User: The target is the error-prone repair protein UmuD from Hydrogenophilus, possibly one domain of it: MYSTGFPSPAEHEWEKPLSLDRYLIAHPLATFFMRVGGDSLIAHGIHPGDILIVDRAVTPKVGDWVIAVEAGSFAVRCVERGQPLMVWGVVVGIARKLR

The starting antibody Fv is: VH: QVQLQQPGAELVKPGASVKVSCKASGYSKPILAMYWVKQRPGQGLEWIGRIFIEFDKINYNQKFKGKATLTVDKSSSTAYMQLSSLTSEDSAVYYCAIFLLDELDELYYWGQGTSVTVSS VL: DIVMTQSQKFMSTSVGDRVSVTCKASQNVGSKLAWYQQKPGQSPKALIYSATWRQSGVPDRFTGSGSGTDFTLTISNVQSEDLAEYFCQQNYGETSTFGAGTKLELK

A model of the two together, with the target as the first chain:
Amino acid sequence: MYSTGFPSPAEHEWEKPLSLDRYLIAHPLATFFMRVGGDSLIAHGIHPGDILIVDRAVTPKVGDWVIAVEAGSFAVRCVERGQPLMVWGVVVGIARKLR
Amino acid sequence: QVQLQQPGAELVKPGASVKVSCKASGYSKPILAMYWVKQRPGQGLEWIGRIFIEFDKINYNQKFKGKATLTVDKSSSTAYMQLSSLTSEDSAVYYCAIFLLDELDELYYWGQGTSVTVSS
Amino acid sequence: DIVMTQSQKFMSTSVGDRVSVTCKASQNVGSKLAWYQQKPGQSPKALIYSATWRQSGVPDRFTGSGSGTDFTLTISNVQSEDLAEYFCQQNYGETSTFGAGTKLELK
Repeated sequence: MYSTGFPSPAEHEWEKPLSLDRYLIAHPLATFFMRVGGDSLIAHGIHPGDILIVDRAVTPKVGDWVIAVEAGSFAVRCVERGQPLMVWGVVVGIARKLR
Repeated sequence: QVQLQQPGAELVKPGASVKVSCKASGYSKPILAMYWVKQRPGQGLEWIGRIFIEFDKINYNQKFKGKATLTVDKSSSTAYMQLSSLTSEDSAVYYCAIFLLDELDELYYWGQGTSVTVSS
Repeated sequence: DIVMTQSQKFMSTSVGDRVSVTCKASQNVGSKLAWYQQKPGQSPKALIYSATWRQSGVPDRFTGSGSGTDFTLTISNVQSEDLAEYFCQQNYGETSTFGAGTKLELK
């Protein structure tokens, strides 16, 4: 292939391709997927039909989006200082198909 | 093959208490909540209360506060509803139900019901 | 408590028809609404969650629509096995509530 001393492209073809699973899922056994059912969070970029990637091993912090237990159901909420939530898991990513 | 096992019938005396069990089996994903529903013959569905399993958070219909007590034994995957001070108005079918998450689907399963008959 | 109103107690239909069962909430419940089917002597069976999402194993002729206060369960191409009672349920408030039910009957 490279008789002139250029490095062979084949020597670099062993690098693993980008995997969205590796990128988005740090704790596979603690990760769950939930579909967004309503449209109340569109202003925050969360659309009906989005798949939320929820990691139950992550400790929530202020500014995180979480799945929380509220009055009648589980809900998507943002963690705010001084407002305690019963957090089920932290939203670590969103997947949306556009087609 | 998620199954909720309830006793088929309970015959009880006025003024007594009864404790109805609901054992979940056949699930591979976490059960997020369990709840109970009352249905008198020929009547609609009446929500009694719900337990959010992991938080020991219980919500009761105000009508059933003091009448129903909900508990869960997580080690046996069994929910319990105790009805106290029974009267003929408590004669009904009582359903347990669960909410669980399986992949992308929110799944709701119901037991077959327990017929509670108060003998007056 | 949030009152769920199903204004039609009975609806008559024929096999192959399209019918719509309605449910109105006394206040905004967002998308926290479910639909159930119940046949005589049986426990309720879940059809729709979050107002519009079909539970696994439910035929695609069942569709849910609406948000806020006005919700609809539509059954297209009605089959004889769809003749049952249908209930809506809200899970928005601390106390969940059911509609009174709508019985779908054969003409």

Where do they meet?

Model: Mostly on the target's strands. I mark antibody residues H: or L:, numbered sequentially along each chain, and leave target residues unprefixed. The heavy chain covers hydrophobic side chains, including Phe33, Met34, Ile51, Val69, Phe74 and Trp88. Both chains meet the Ala71–Gly72 loop, and L:Trp53 lies against Arg35. All structures and binding changes here are computed rather than measured.

User: What does H:F52Y + L:W53T do?

Model: This variant is predicted to bind more weakly than the start, which remains the incumbent. H:Phe52 rests on Val69, Ser73 and Phe74, and L:Trp53 on Arg35 and Gly49. Threonine probably cannot cover what tryptophan does, but the variant has no reliable structure, and neither swap can be singled out.

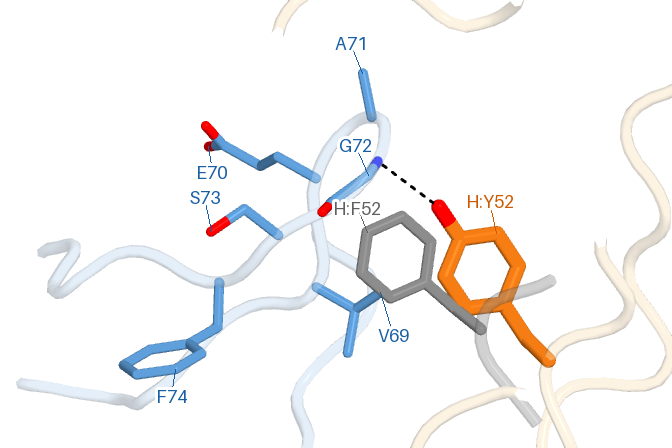
H:F52Y near target Val69, Ser73 and Phe74, with the old side chain gray, the new one orange and target residues blue. Dashes in these pictures mark polar contacts in a single prediction; the text counts only contacts that most of the models share.

User: And H:F55S + H:F99Y?

Model: It is predicted to bind far more weakly, and its placement is uncertain. H:Phe55 covers Val69, Met86, Val87 and Trp88, while H:Phe99 meets Phe74. Serine would leave the first patch exposed, and tyrosine might bury a hydroxyl without a partner.

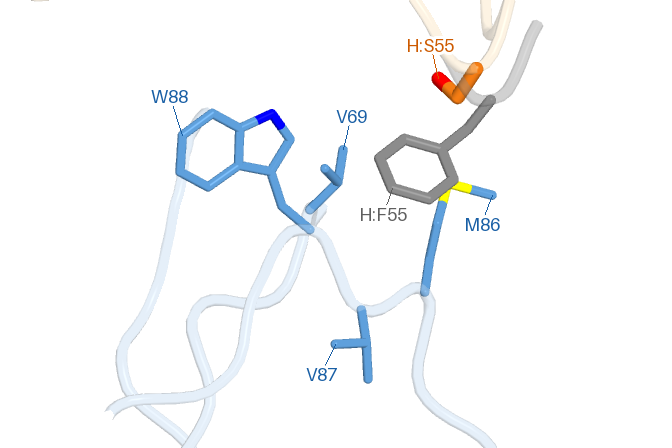
H:F55S with target Val69, Met86, Val87 and Trp88.

User: What about H:L104N + L:G93Y?

Model: The prediction is much weaker binding, with no dependable pose. H:Leu104 sits on Phe33 and Ile51, where a polar amide seems ill suited. L:Gly93 only grazes Ala71 and Gly72, and a tyrosine could crowd that spot.

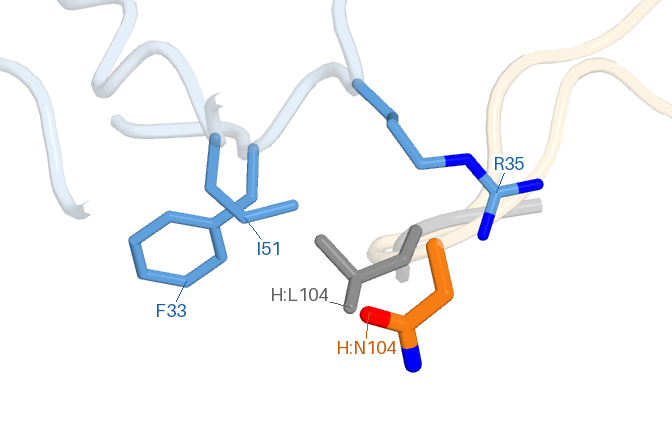
H:L104N beside target Phe33, Arg35 and Ile51.

User: How does H:F52M + H:K57V fare?

Model: It is predicted to bind more weakly. Both CDR-H2 positions cover less: H:Met52 keeps Val69 and Phe74 but loses Ser73, and the shorter H:Val57 keeps Met86 but loses Val69. The backbone hydrogen bond from L:Tyr92 to Gly72 also goes, and a new contact between H:Leu104 and Arg35 apparently does not compensate.

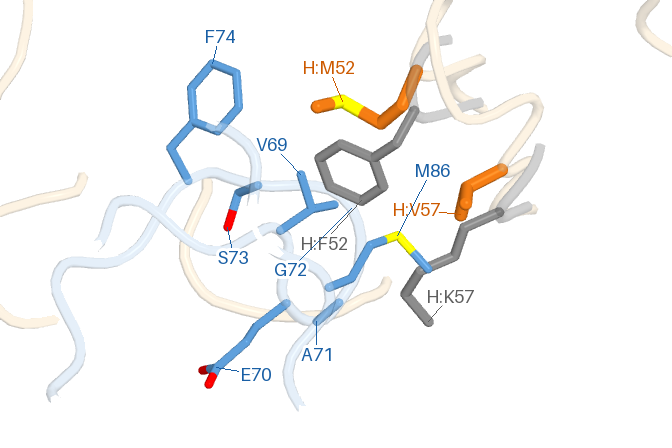
H:F52M + H:K57V around target Val69, Ser73, Phe74 and Met86.

User: What happens with H:L104V + H:L107A?

Model: This pair is predicted to bind more tightly and becomes the incumbent. H:Val104 gives up leucine's contact with Phe33, keeps Ile51 and gains a backbone-to-backbone hydrogen bond with Arg35. Valine favors extended backbones, which may help CDR-H3 pair with the target strand. Neither H:Leu107 nor H:Ala107 touches the target steadily, though that swap could contribute indirectly.

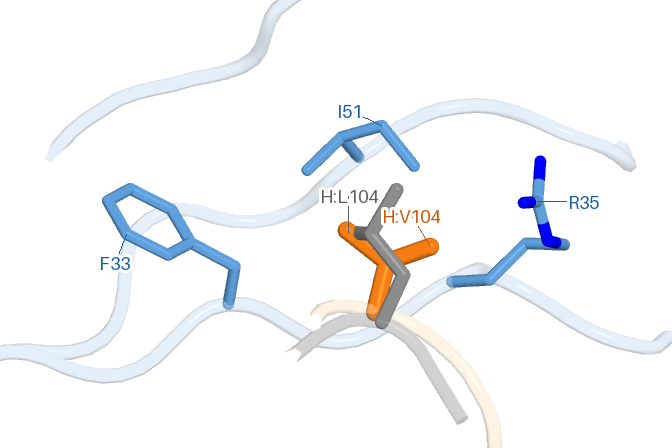
H:L104V with target Phe33, Arg35 and Ile51.

User: And H:L32R + L:S50Y + L:Y92L?

Model: Far weaker binding is predicted, and the variant cannot be placed with confidence. H:Leu32 lies against Phe74 and Trp88, where burying a charge is probably costly. The other swaps enlarge L:Ser50, which sits on Gly37, and replace L:Tyr92, which only brushes Ala71 and Gly72.

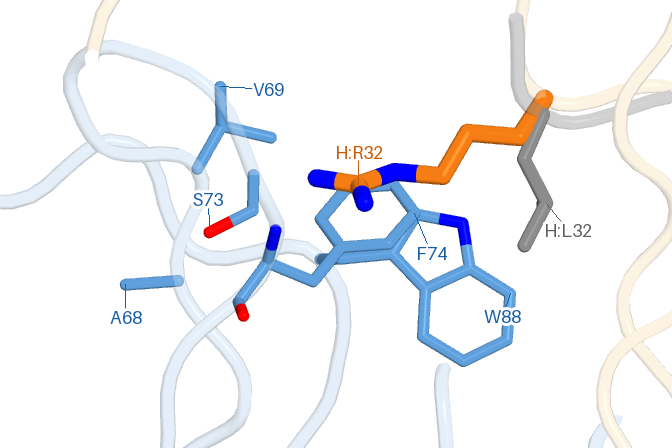
H:L32R, laid onto the incumbent's pose, near target Val69, Phe74 and Trp88.

User: What of H:L32I + L:N91K?

Model: Predicted binding is essentially unchanged, so the incumbent stays. H:Ile32 keeps leucine's contacts with Phe74 and Trp88, as suits a similar aliphatic side chain. L:Lys91 hydrogen-bonds to Ser73 through its backbone, where asparagine made little contact. Losses elsewhere, including the bond from L:Trp53 to Gly37, may offset that.

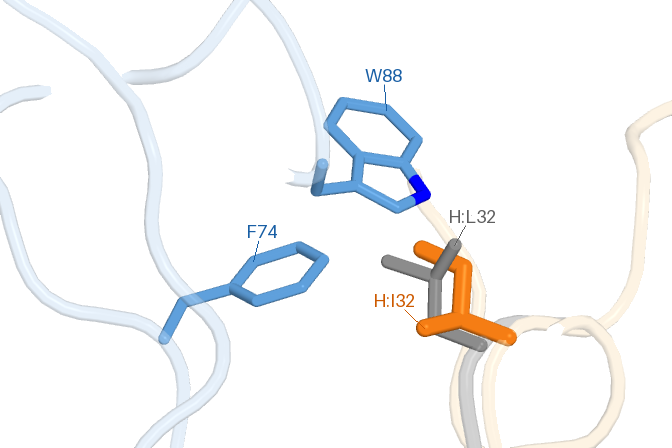
H:L32I against target Phe74 and Trp88.

User: How about H:L32Y + H:L101A + L:S31T?

Model: It is predicted to bind much more weakly, without a trustworthy structure. Alanine would shrink H:Leu101's cover of Met34, while tyrosine adds bulk by Phe74 and Trp88. Together they may disrupt the hydrophobic center. L:Ser31 is peripheral, skimming Gly37 and Gly38.

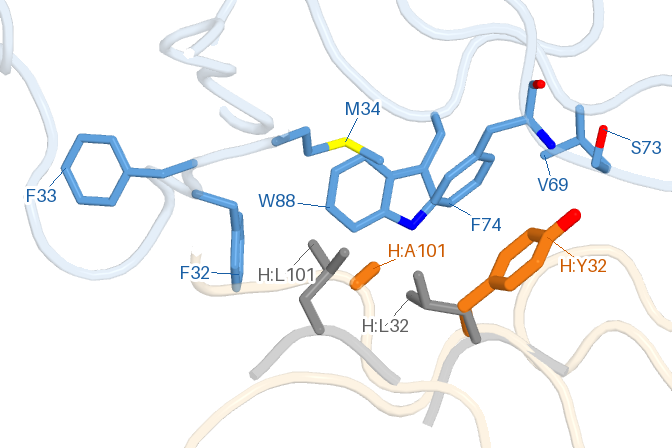
H:L32Y + H:L101A among target Met34, Phe74 and Trp88.

User: And H:L32Y + H:V104Y?

Model: Weaker binding is expected. H:Tyr32 still meets Phe74 and Trp88, and H:Tyr104 adds Phe33 while keeping Ile51 and the Arg35 bond. However, H:Phe52 loses Phe74, so the larger rings may disturb the fit nearby.

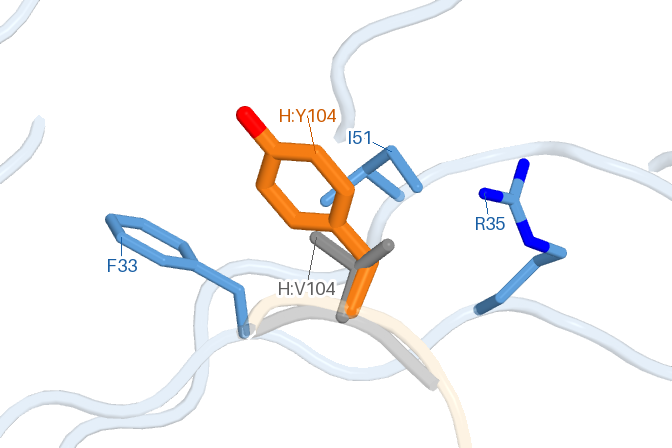
H:V104Y beside target Phe33, Arg35 and Ile51.

User: What does H:F52Y + L:E94D + L:S96W do?

Model: It is predicted to bind more tightly, and all three swaps carry forward. H:Tyr52 keeps Val69, trades Phe74 for Gly72 and Met86, and hydrogen-bonds to the Gly72 backbone. Where serine had no steady contact, L:Trp96 covers Ala71 and Gly72 and bonds to the Ala71 backbone. L:Asp94 largely withdraws from Ala71, and H:Arg50 loses its bonds to this loop.

Ala71 and Gly72 leave their backbone accessible, which plausibly suits rings that can both pack and donate a hydrogen bond. H:F52Y was also in an earlier losing variant, so the accompanying swaps matter.

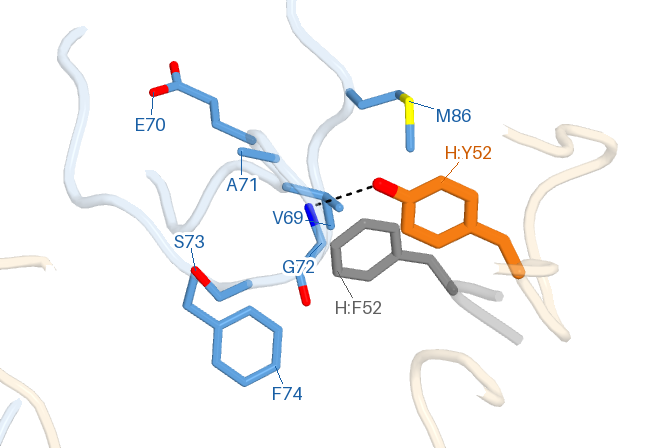
H:F52Y with target Val69, Gly72, Phe74 and Met86.

User: What about L:K32Y + L:Y49W + L:Y92R?

Model: This variant is predicted to bind more weakly. L:Tyr32 bonds to Arg77 in place of lysine's bond to the Phe74 backbone, possibly a poor exchange. In the framework, L:Trp49 rests on Gly37, whereas tyrosine grazed Arg35. L:Arg92 stays marginal, and L:Trp96 loses its packing against Ala71.

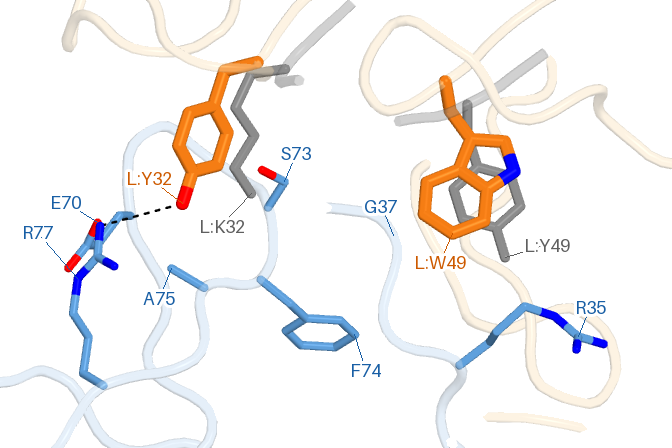
L:K32Y + L:Y49W near target Arg35, Gly37, Phe74 and Arg77.

User: And L:N91D + L:G93L?

Model: Predicted binding is far weaker, and no reliable pose emerges. L:Asn91 hydrogen-bonds to Ser73 in the incumbent, and aspartate would remove a donor and add charge. Leucine, like tyrosine earlier, may be too large a replacement for L:Gly93.

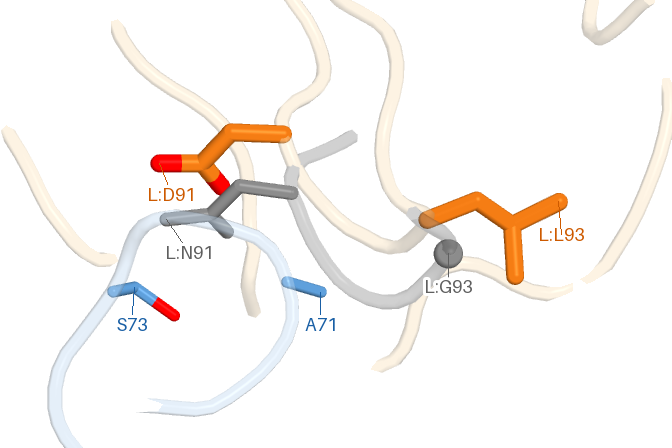
L:N91D + L:G93L by target Ala71 and Ser73.

User: How does L:T52Q + L:G93A fare?

Model: Tighter binding is predicted, making this the incumbent. L:Gln52 brushes Pro48 as well as Gly37, L:Ala93 skims Ala71 as glycine did, and L:Trp96 stops packing against Ala71. These contacts do not explain the gain.

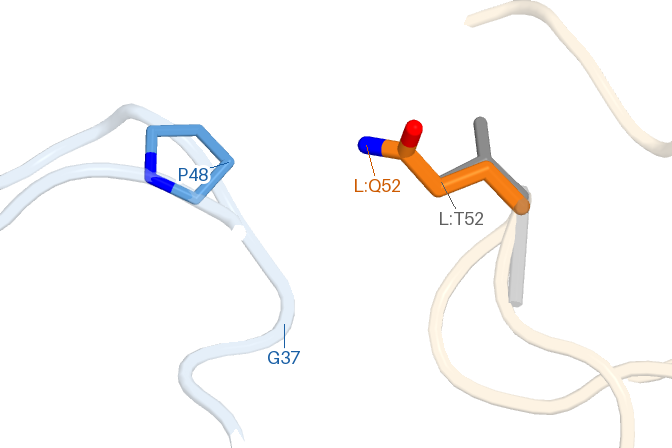
L:T52Q near target Gly37 and Pro48.

User: What happens with H:L32S + H:E106D?

Model: It is predicted to bind far more weakly, with its position unresolved. H:Leu32 now contacts Val69, Ser73 and Phe74, and a small polar serine would probably leave a gap. H:Glu106 hardly reaches Ser73 and Phe74, though shortening it could also matter.

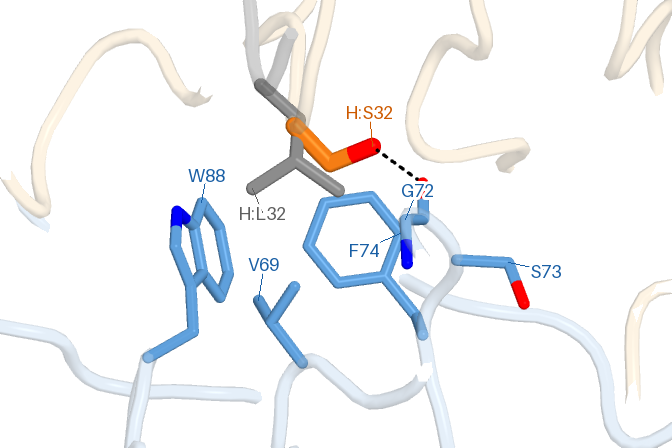
H:L32S amid target Val69, Ser73 and Phe74.

User: And H:L32W + H:V104Y?

Model: Much weaker binding is predicted. H:Trp32 trades Ser73 for Trp88, and H:Tyr104 adds Met34 to valine's contacts. Meanwhile H:Tyr35 loses its bond to Gly72, and L:Trp53 its packing on Gly37 and Pro48. The extra bulk may shift the antibody, at a cost that new light-chain bonds to Ser73 and Arg35 do not repay.

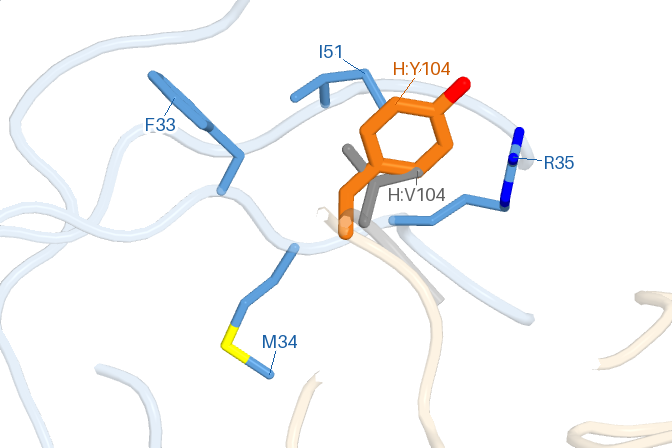
H:V104Y with target Phe33, Met34, Arg35 and Ile51.

User: What about H:L32F + H:Y35R?

Model: The pair is predicted to bind more weakly. H:Phe32 also exchanges Ser73 for Trp88. H:Tyr35 lies against Gly72 and bonds to its backbone, whereas arginine makes no lasting contact. That loss may contribute, as may H:Tyr52 leaving Met86 and H:Phe99 leaving Ser73.

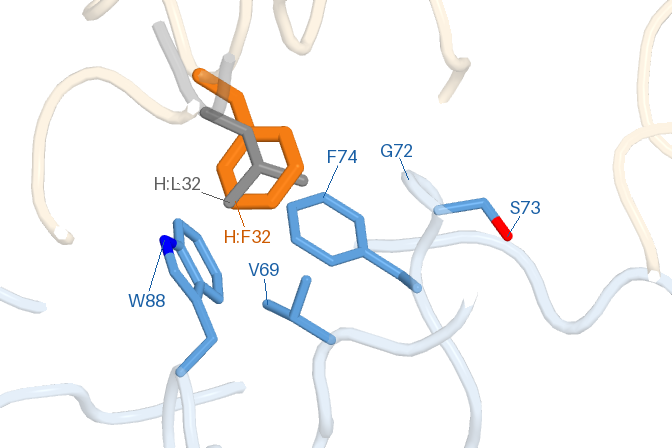
H:L32F near target Val69, Ser73, Phe74 and Trp88.

User: Which design comes out best?

Model: The one carrying H:F52Y + H:L104V + H:L107A + L:T52Q + L:G93A + L:E94D + L:S96W. It is predicted to bind far more tightly than the start, with a confidently modelled interface.

Its sequence is: VH: QVQLQQPGAELVKPGASVKVSCKASGYSKPILAMYWVKQRPGQGLEWIGRIYIEFDKINYNQKFKGKATLTVDKSSSTAYMQLSSLTSEDSAVYYCAIFLLDEVDEAYYWGQGTSVTVSS VL: DIVMTQSQKFMSTSVGDRVSVTCKASQNVGSKLAWYQQKPGQSPKALIYSAQWRQSGVPDRFTGSGSGTDFTLTISNVQSEDLAEYFCQQNYADTWTFGAGTKLELK

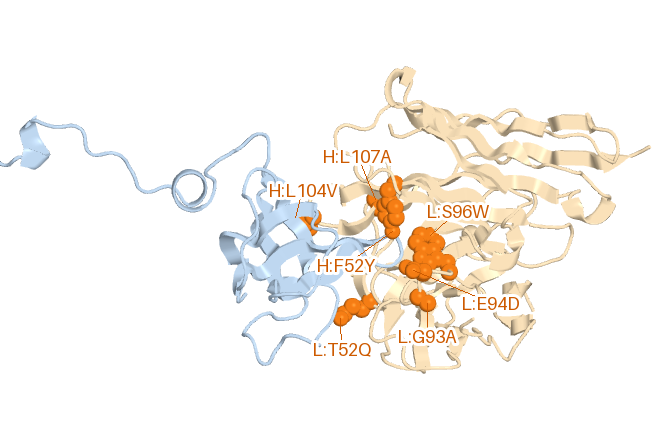
The final complex, with the target pale blue, the antibody pale orange and side chains that differ from the start as orange spheres.

User: What does this target want from a binder?

Model: The predictions favor medium aliphatic side chains at the center: H:Leu32 on Val69 and Phe74, H:Leu101 on Met34 and Trp88, and H:Val104 on Phe33 and Ile51, its backbone paired with Arg35. H:Phe55 and H:Phe99 extend this hydrophobic cover.

Around Ala71 and Gly72, they favor hydrogen-bonding aromatics: H:Tyr35, H:Tyr52 and L:Trp96. L:Trp53 plays a similar part at Gly37, while L:Asn91 bonds to Ser73 and L:Lys32 to the Phe74 backbone. H:Glu54 and H:Asp105 form salt bridges with Arg56 and Arg35, respectively.

Because the swaps come in groups, individual blame is tentative. Still, the predictions argue against charged, small polar or aromatic replacements for H:Leu32, asparagine or tyrosine in place of H:Val104, bulky residues in place of L:Ala93, and shrinking H:Phe55, H:Leu101 or L:Trp53.